Mutating a minibinder against a Tybeckvirinae fibronectin type-III domain

The starting design was a 63-residue minibinder that laid a three-stranded sheet against a fibronectin type-III domain-containing protein from Tybeckvirinae. All structures and mutation effects described here were computed, not measured.

Target sequence: MSLTKNFDVYDNTDKKIVTNQPSPVTINGLTPATKYSGYKIAYTGESAKTTIGDFTTTNQVPGKPSLAVSAGDGKLDVTFSDGQNVGTAVTKRTVYWKTADGNNGTADFGTSLTGSVDGLTNGTEYTLQGVCTNAAGDSEKSDEAKGTPVAPSQKPAQ

Starting binder sequence: MEEREAYFYFLKEKEKKGKKNKYFKSYRFKIERKIKNKYYTLTIYVFADDDGTITLLLIEEPV

Structure prediction before any mutation:
Amino acid sequence: MSLTKNFDVYDNTDKKIVTNQPSPVTINGLTPATKYSGYKIAYTGESAKTTIGDFTTTNQVPGKPSLAVSAGDGKLDVTFSDGQNVGTAVTKRTVYWKTADGNNGTADFGTSLTGSVDGLTNGTEYTLQGVCTNAAGDSEKSDEAKGTPVAPSQKPAQ
Amino acid sequence: MEEREAYFYFLKEKEKKGKKNKYFKSYRFKIERKIKNKYYTLTIYVFADDDGTITLLLIEEPV
């Protein structure tokens, strides 16, 4: 009988997934936001296994996105490039915008990677930041991206 | 070991690995064992990491 402080970990099918590790023991490669049952711990060198009870892996908020902004007439067209997202899907993408004189607002893109911030003033520079949201919560805001809406190059009489 | 001390130990272990926690959860399971007519308590703290891993902090104490 061993009194060692090292441990083996077994999954629910009694497959040994961690061998001879001191505390703390890390289990990698699990699916996020997932409940696991039937995992077992044993002292290394002992045959007796003890079930450690159910545990659930966490979900992470999305990683910081980045924005690509292109100017339109009275609007800015925005495309998200999502950061790393582990676990549940992005459920909402939000653009925050501001001007140097302190005006601000938001645009909700829903689950779309693309959309427009409408109702903007041509010739005014806007600073935009994007946020992705999943079931765990909100990402950090993107780096700032700037855009200045501009009237079309051809006039309505053209 | 008290739950607060286990939590602090877990945070220090994460720092050593250069990981920054944004989310975690902890669970506690207490198991009594008898070895050669002596009783031992094995406390298992289960930390759900923000990178999708699970860390088990196992603490053995004599009764």

The binder's third strand paired backbone to backbone with target V25 and I27, setting I54, L56 and L58 against a hydrophobic strip. Its first two strands covered target I52 and F55, while R33 and E60 formed salt bridges with target E46 and K5, respectively. Residues belong to the binder unless labelled as the target's. Each mutant was made from and compared with the template, the best design so far.

The first mutant, Y27Q/R33I/L42I/I54L, changed residues touching target F55 (Y27), Y43 (R33 and L42) and the patch around I27 (I54). Predicted binding was about the same. The salt bridge to target E46 disappeared, but Q27 hydrogen-bonded to the backbone of target D54 and T56, perhaps compensating, and L54 kept most of the old packing.

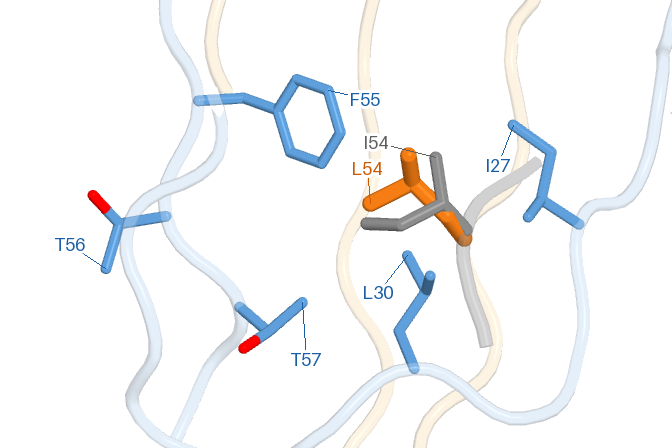
I54L beside target I27, L30 and F55, with the old side chain gray, the new one orange and target residues blue. In every panel, a dashed line is a polar contact in that particular model; the discussion ignores those that don't recur across predictions.

In F24Y/R33M/L56G/L57Y, the main contacts at stake were R33's with target Y43 and E46 and L56's with target I27 and I52. Predicted binding was far weaker, and no reliable pose emerged. Glycine may have left a hydrophobic gap and loosened the pairing strand.

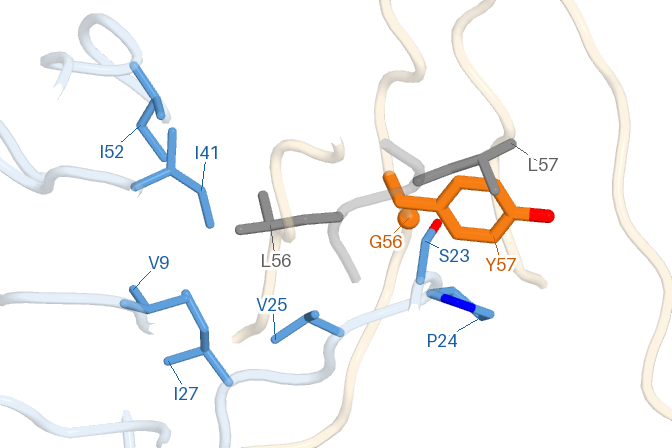
L56G/L57Y laid onto the template's pose, near target P24, V25, I27 and I52.

Y23P/F29P/I44V replaced a tyrosine resting on target Q60 and the residues covering target I52. The mutant was predicted to bind about as well. P23 lost contact, P29 met target T50 and V44 only grazed the surface, suggesting that the original side chains were dispensable.

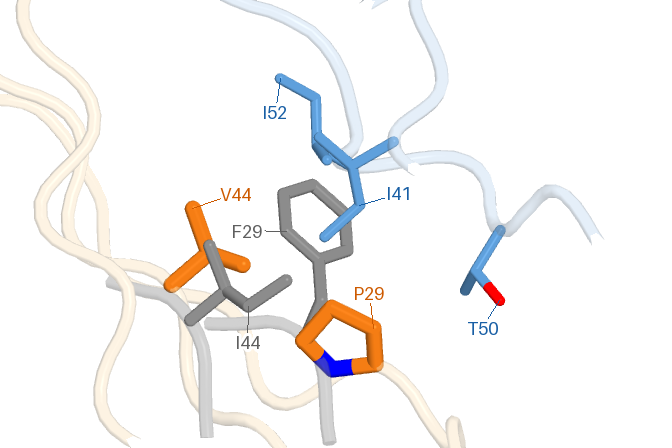
F29P/I44V near target I41, T50 and I52, with the old binder laid onto the new pose.

Next came Y23F/I31G/D50G/I54G. Y23 had touched target Q60, I31 target T50, and I54 target I27, L30, F55 and T57; D50 made little contact. Predicted binding hardly changed. G54 kept the backbone bond to target I27, while F23 and G50 bonded to target T58. Backbone pairing may matter more than bulk at position 54.

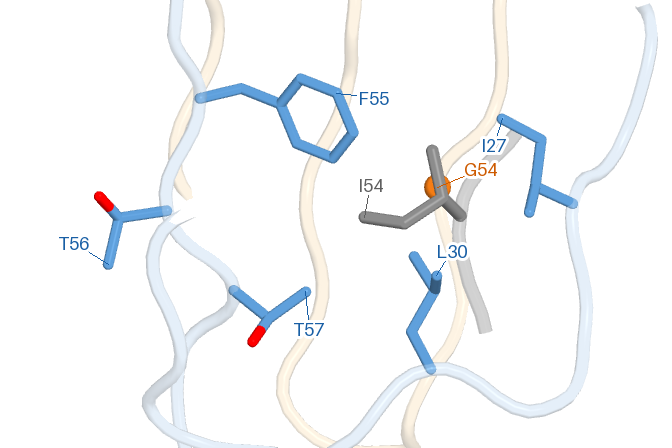
I54G beside target I27, L30, F55 and T57.

F24Q/F29L/A48S/I54Y altered that same isoleucine, the phenylalanine on target I52 and G53, and two residues with little or no contact. It was predicted to bind far worse and could not be placed with confidence. Tyrosine was plausibly too large for position 54.

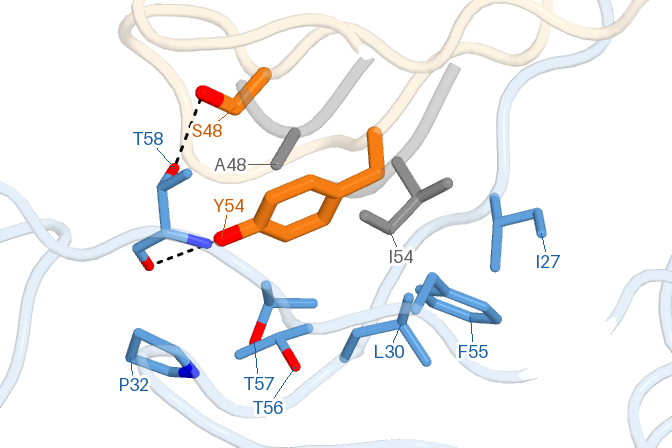
I54Y/A48S among target I27, L30, F55 and T57.

D50F/I54V/L56M/L57Y changed both residues packed against target I27, along with D50, which skimmed target T58 and Q60, and L57, which skimmed target S23 and P24. Predicted binding was stronger, and this mutant became the template. F50 spread over target T58, N59, Q60 and V86, Y57 lay against target P24, and V54 and M56 preserved the strand pairing. The new rings probably buried more surface, although no mutation was tested alone.

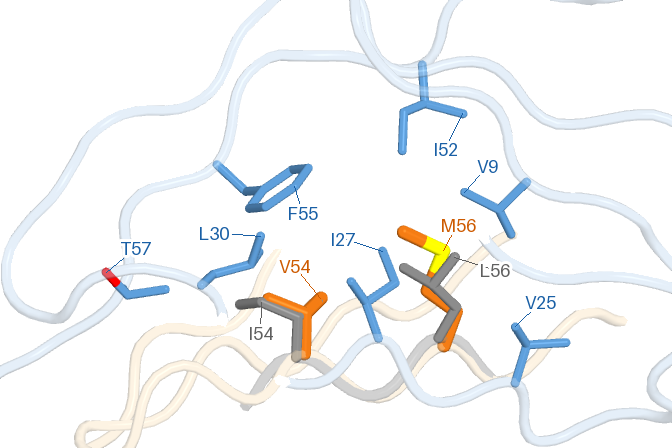
I54V/L56M beside target V25, I27, I52 and F55.

K25E/F50I/G52A/L58E involved K25 and F50, both on target T58, G52, backbone-bonded to target G29 and L30, and L58, nestled against target F7, S23, V25 and I41. The mutant was predicted to bind far worse. The pose shifted, with A52 now pairing with target I27 and V54 with target V25, while E58 bonded to target Y43. A charge at a hydrophobic site, or a methyl group in the loop, could have caused the slip.

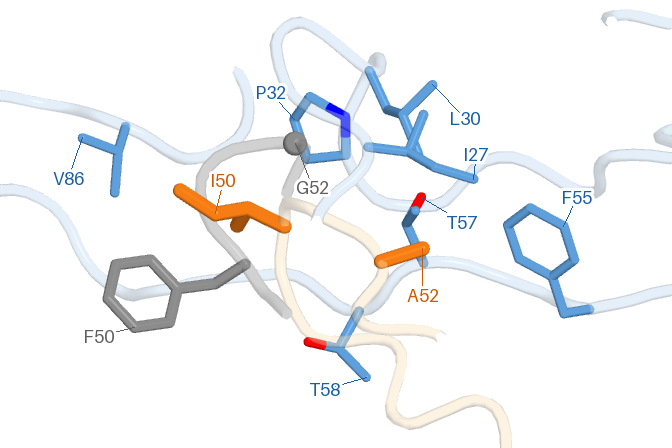
F50I/G52A near target I27, L30, F55 and V86.

F29W/G52A/M56A again replaced the glycine, together with F29 and M56, which both touched target I52. Predicted binding was much weaker. W29 kept the old contacts, but A52 lost the backbone bonds to target G29 and L30, and A56 the bond to target V25. Disrupted pairing was the likely cost.

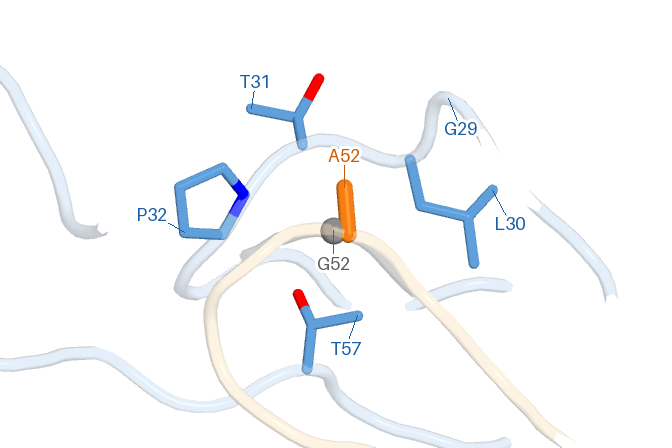
G52A beside target G29, L30 and P32.

F29L/K38R/F50D/V54I restored two starting residues, trimmed F29 on target I52 and G53, and changed K38, which had no steady partner. It was predicted to bind worse. I54 gained packing on target L30 and T57, but D50 no longer reached target N59 or V86, and L29 left target G53. Losing the aromatic coverage may have outweighed the gain.

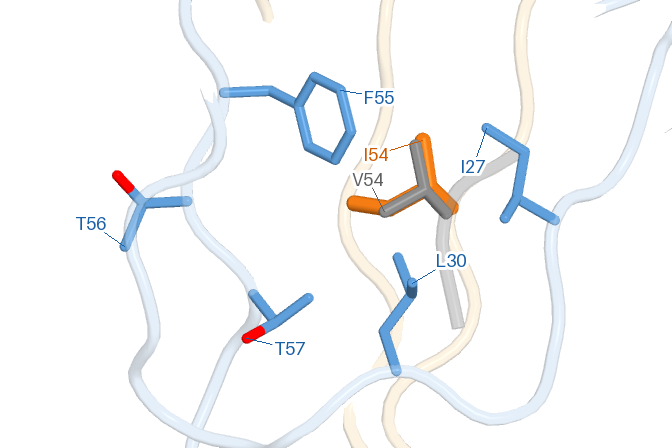
V54I among target I27, L30, F55 and T57.

In V46I/A48Q/F50W/G52E, the old strand residues had rested on target F55 and T57, and the loop residues had engaged target V86, G29 and L30, among others. Predicted binding was far weaker. E52 kept its backbone bonds and touched target P32, while W50 retained only target V86. An acid beside this nonpolar patch may have been costly, as may the reduced reach of position 50.

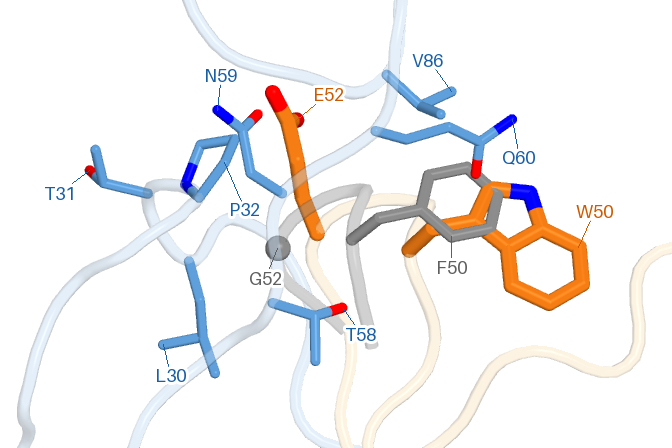
G52E/F50W near target L30, P32 and V86.

Y27V/G52V/E60Q replaced the loop glycine, the ring on target F55 and the acid paired with target K5. This mutant was predicted to bind much worse. V27 scarcely reached the target, V52 pressed against target L30 and P32, and Q60 held target Y43 but lost the salt bridge. Any of these could have contributed.

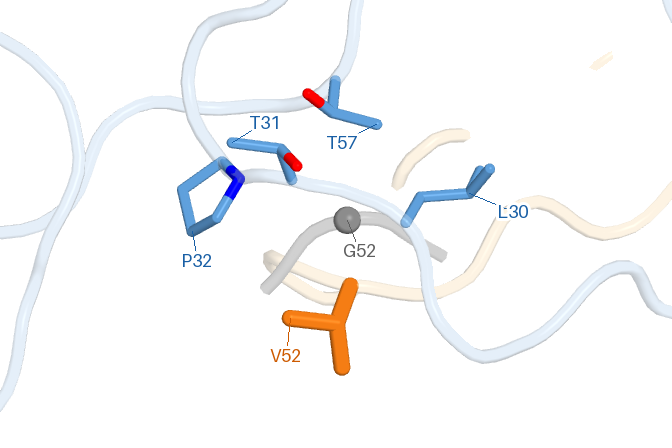
G52V beside target L30, T31 and P32.

N21M/F29Q/V54I/E60D changed the peripheral N21 and residues contacting target I52 (F29), I27 (V54) and K5 (E60). Predicted binding was weaker. Q29 traded packing on target I52 for bonds to the target backbone, and the salt bridges to target K5 and E46 vanished. Aspartate was perhaps too short to stand in for glutamate.

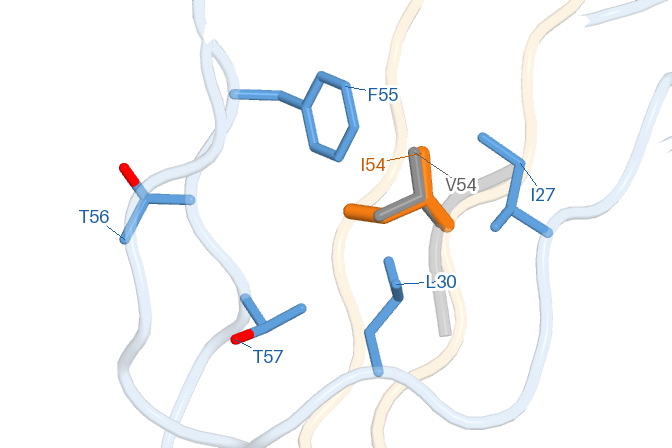
V54I near target I27, L30 and F55.

F29Y/V54W/M56F/L58F added a hydroxyl beside target G53 and put rings where aliphatic side chains had met target I27, I52 and F7. The mutant was predicted to bind far worse, with no dependable pose. The strands probably could not pair around so much bulk.

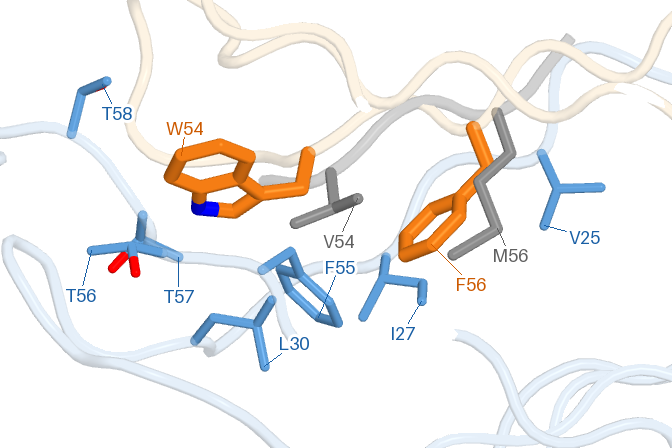
V54W/M56F beside target V25, I27, L30 and F55.

Y27F/D51P/M56L altered Y27, which touched target F55 and bonded to target T56, D51, which brushed target L30 and V86, and M56, on target I52. It was predicted to bind better and became the template. P51 settled against target P32, T58, N59, Q60, V86 and G87, F27 covered target F55 and T56, and L56 returned to target I27. Proline plausibly stiffened the loop while filling a site that aspartate had hardly used, though its effect was not isolated.

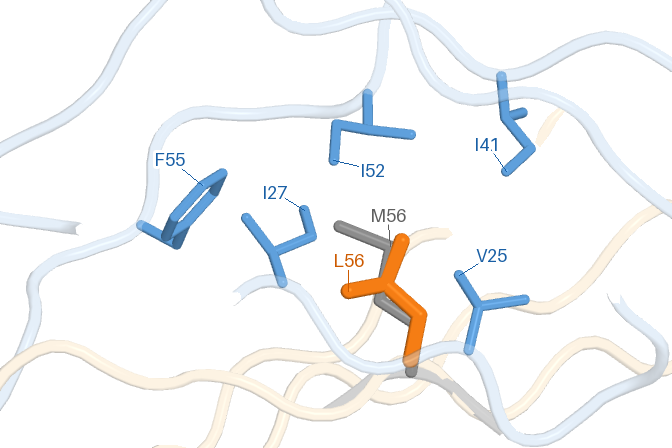
M56L among target V25, I27, I41 and I52.

In R4E/A48Q/V54I, R4 had lacked a steady partner, A48 had grazed target T56 to T58, and V54 had touched target I27, L30 and F55. Predicted binding was weaker. Yet E4 gained a salt bridge to target K5, Q48 bonded to the target backbone and I54 kept valine's partners. Y23 rearranged, but the contacts do not clearly explain the result.

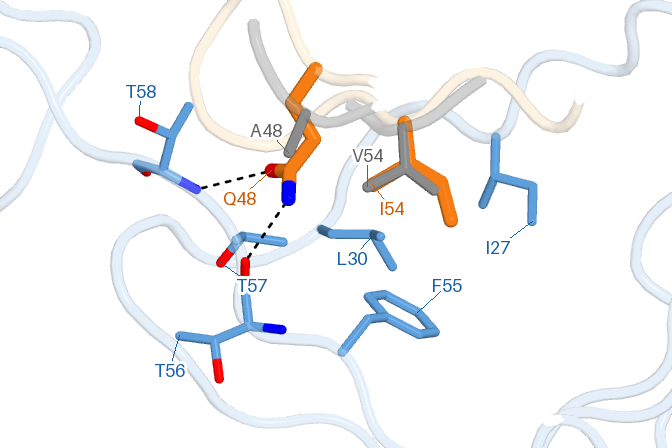
V54I/A48Q near target I27, F55, T56 and T58.

Y7L/F29L/V46L/F50D replaced residues lying on target M1, G53, F55 and V86, respectively. The mutant was predicted to bind worse. L46 held its contact and L29 moved to target T50, but L7 disengaged and D50 lost target V86. This again suggested that phenylalanine suits position 50, although F29L accompanied both reversions to aspartate.

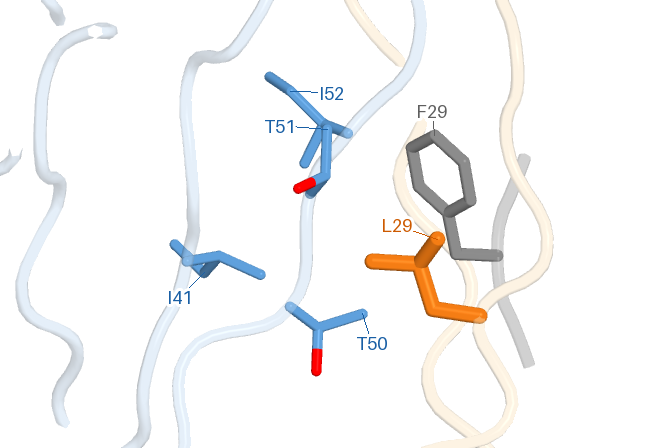
F29L near target T50 and I52, with the old binder laid onto the new pose.

T41Q/G52R/V54I combined a change outside the interface with changes to the residues paired with target G29, L30 and I27. Predicted binding was far weaker, even though the pairing survived and R52 reached target P32, V86 and G87. Glycine adopts backbone angles that other residues find costly, so strain in the loop may have outweighed the added contacts.

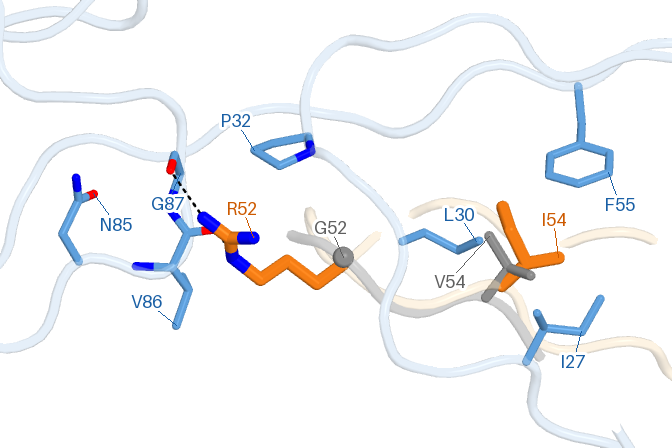
G52R/V54I among target I27, L30, P32 and V86.

L42M/A48L/V54Y/L58V changed two marginal contacts, plus V54 on target I27, L30 and F55 and L58 on target F7, S23 and I41. It was predicted to bind much worse. M42 and L48 gained packing, but Y54 swapped target L30 for target I52, and V58 lost target I41. A ring at position 54 again seemed a poor fit.

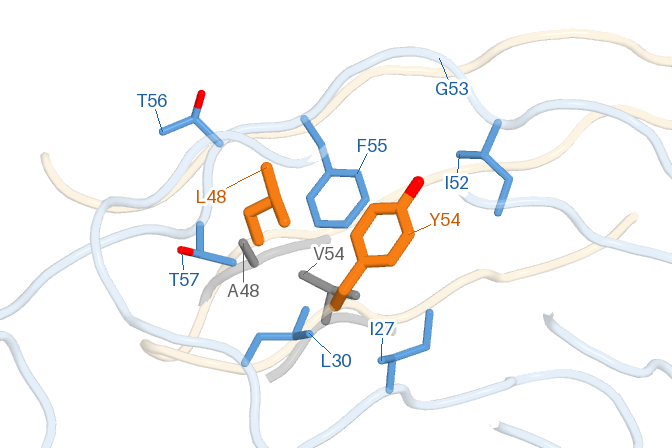
V54Y/A48L beside target I27, L30, I52 and F55.

F50M/T55E/Y57S/E60W replaced the lightly engaged T55, the rings on target V86 and P24, and the glutamate bridging to target K5. Predicted binding was far weaker. E55 touched target P24, but M50 and S57 barely met the surface, and W60 kept only target Y43. Lost ring packing and lost charge pairing probably added up.

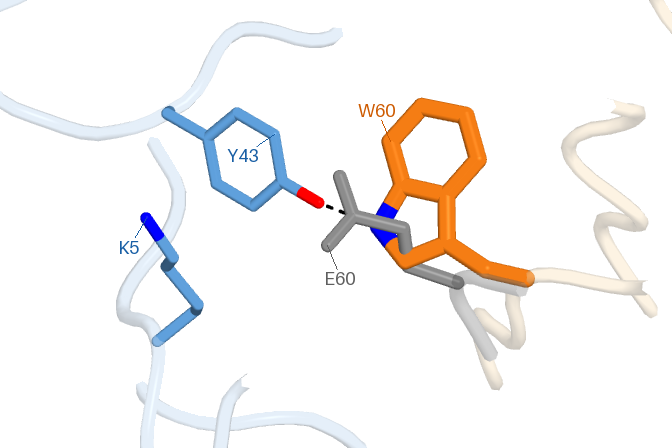
E60W beside target K5 and Y43.

The best design overall was the template produced by Y27F/D51P/M56L. It differed from the start by Y27F/D50F/D51P/I54V/L57Y and was predicted to bind far better, with a confidently modelled interface.

Final binder sequence: MEEREAYFYFLKEKEKKGKKNKYFKSFRFKIERKIKNKYYTLTIYVFADFPGTVTLYLIEEPV

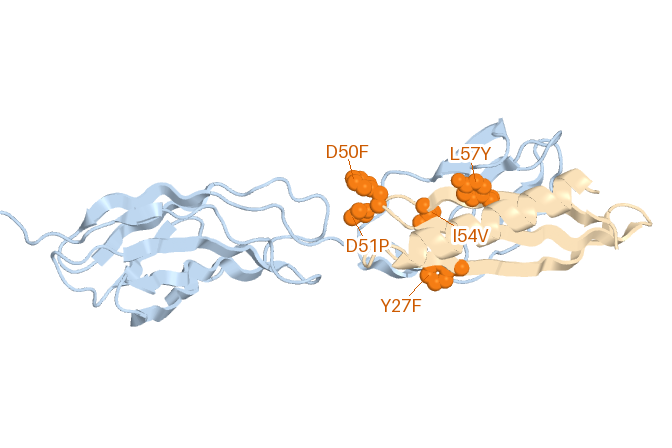
The final complex, with the target pale blue, the binder pale orange and side chains that differ from the start as orange spheres.

The predictions favor a binder whose strand pairs with target V25 and I27 and carries moderately sized aliphatic side chains: valine at 54, leucine or methionine at 56, and leucine at 58. In the preceding loop they favor F50 and P51 against the surface around target V86, then G52 bonded to target G29 and L30. Rings at 27 and 57 suit target F55 and P24, and E60 has the length and charge to reach target K5.

Because mutations came in groups, the warnings are inferences. The predictions disfavor any side chain at 52, rings at 54, very small residues at 56, charge or altered size at 58, and replacing E60. Extra contacts often failed to help, so the modelled preference is for side chains that fit comfortably around the backbone pairing.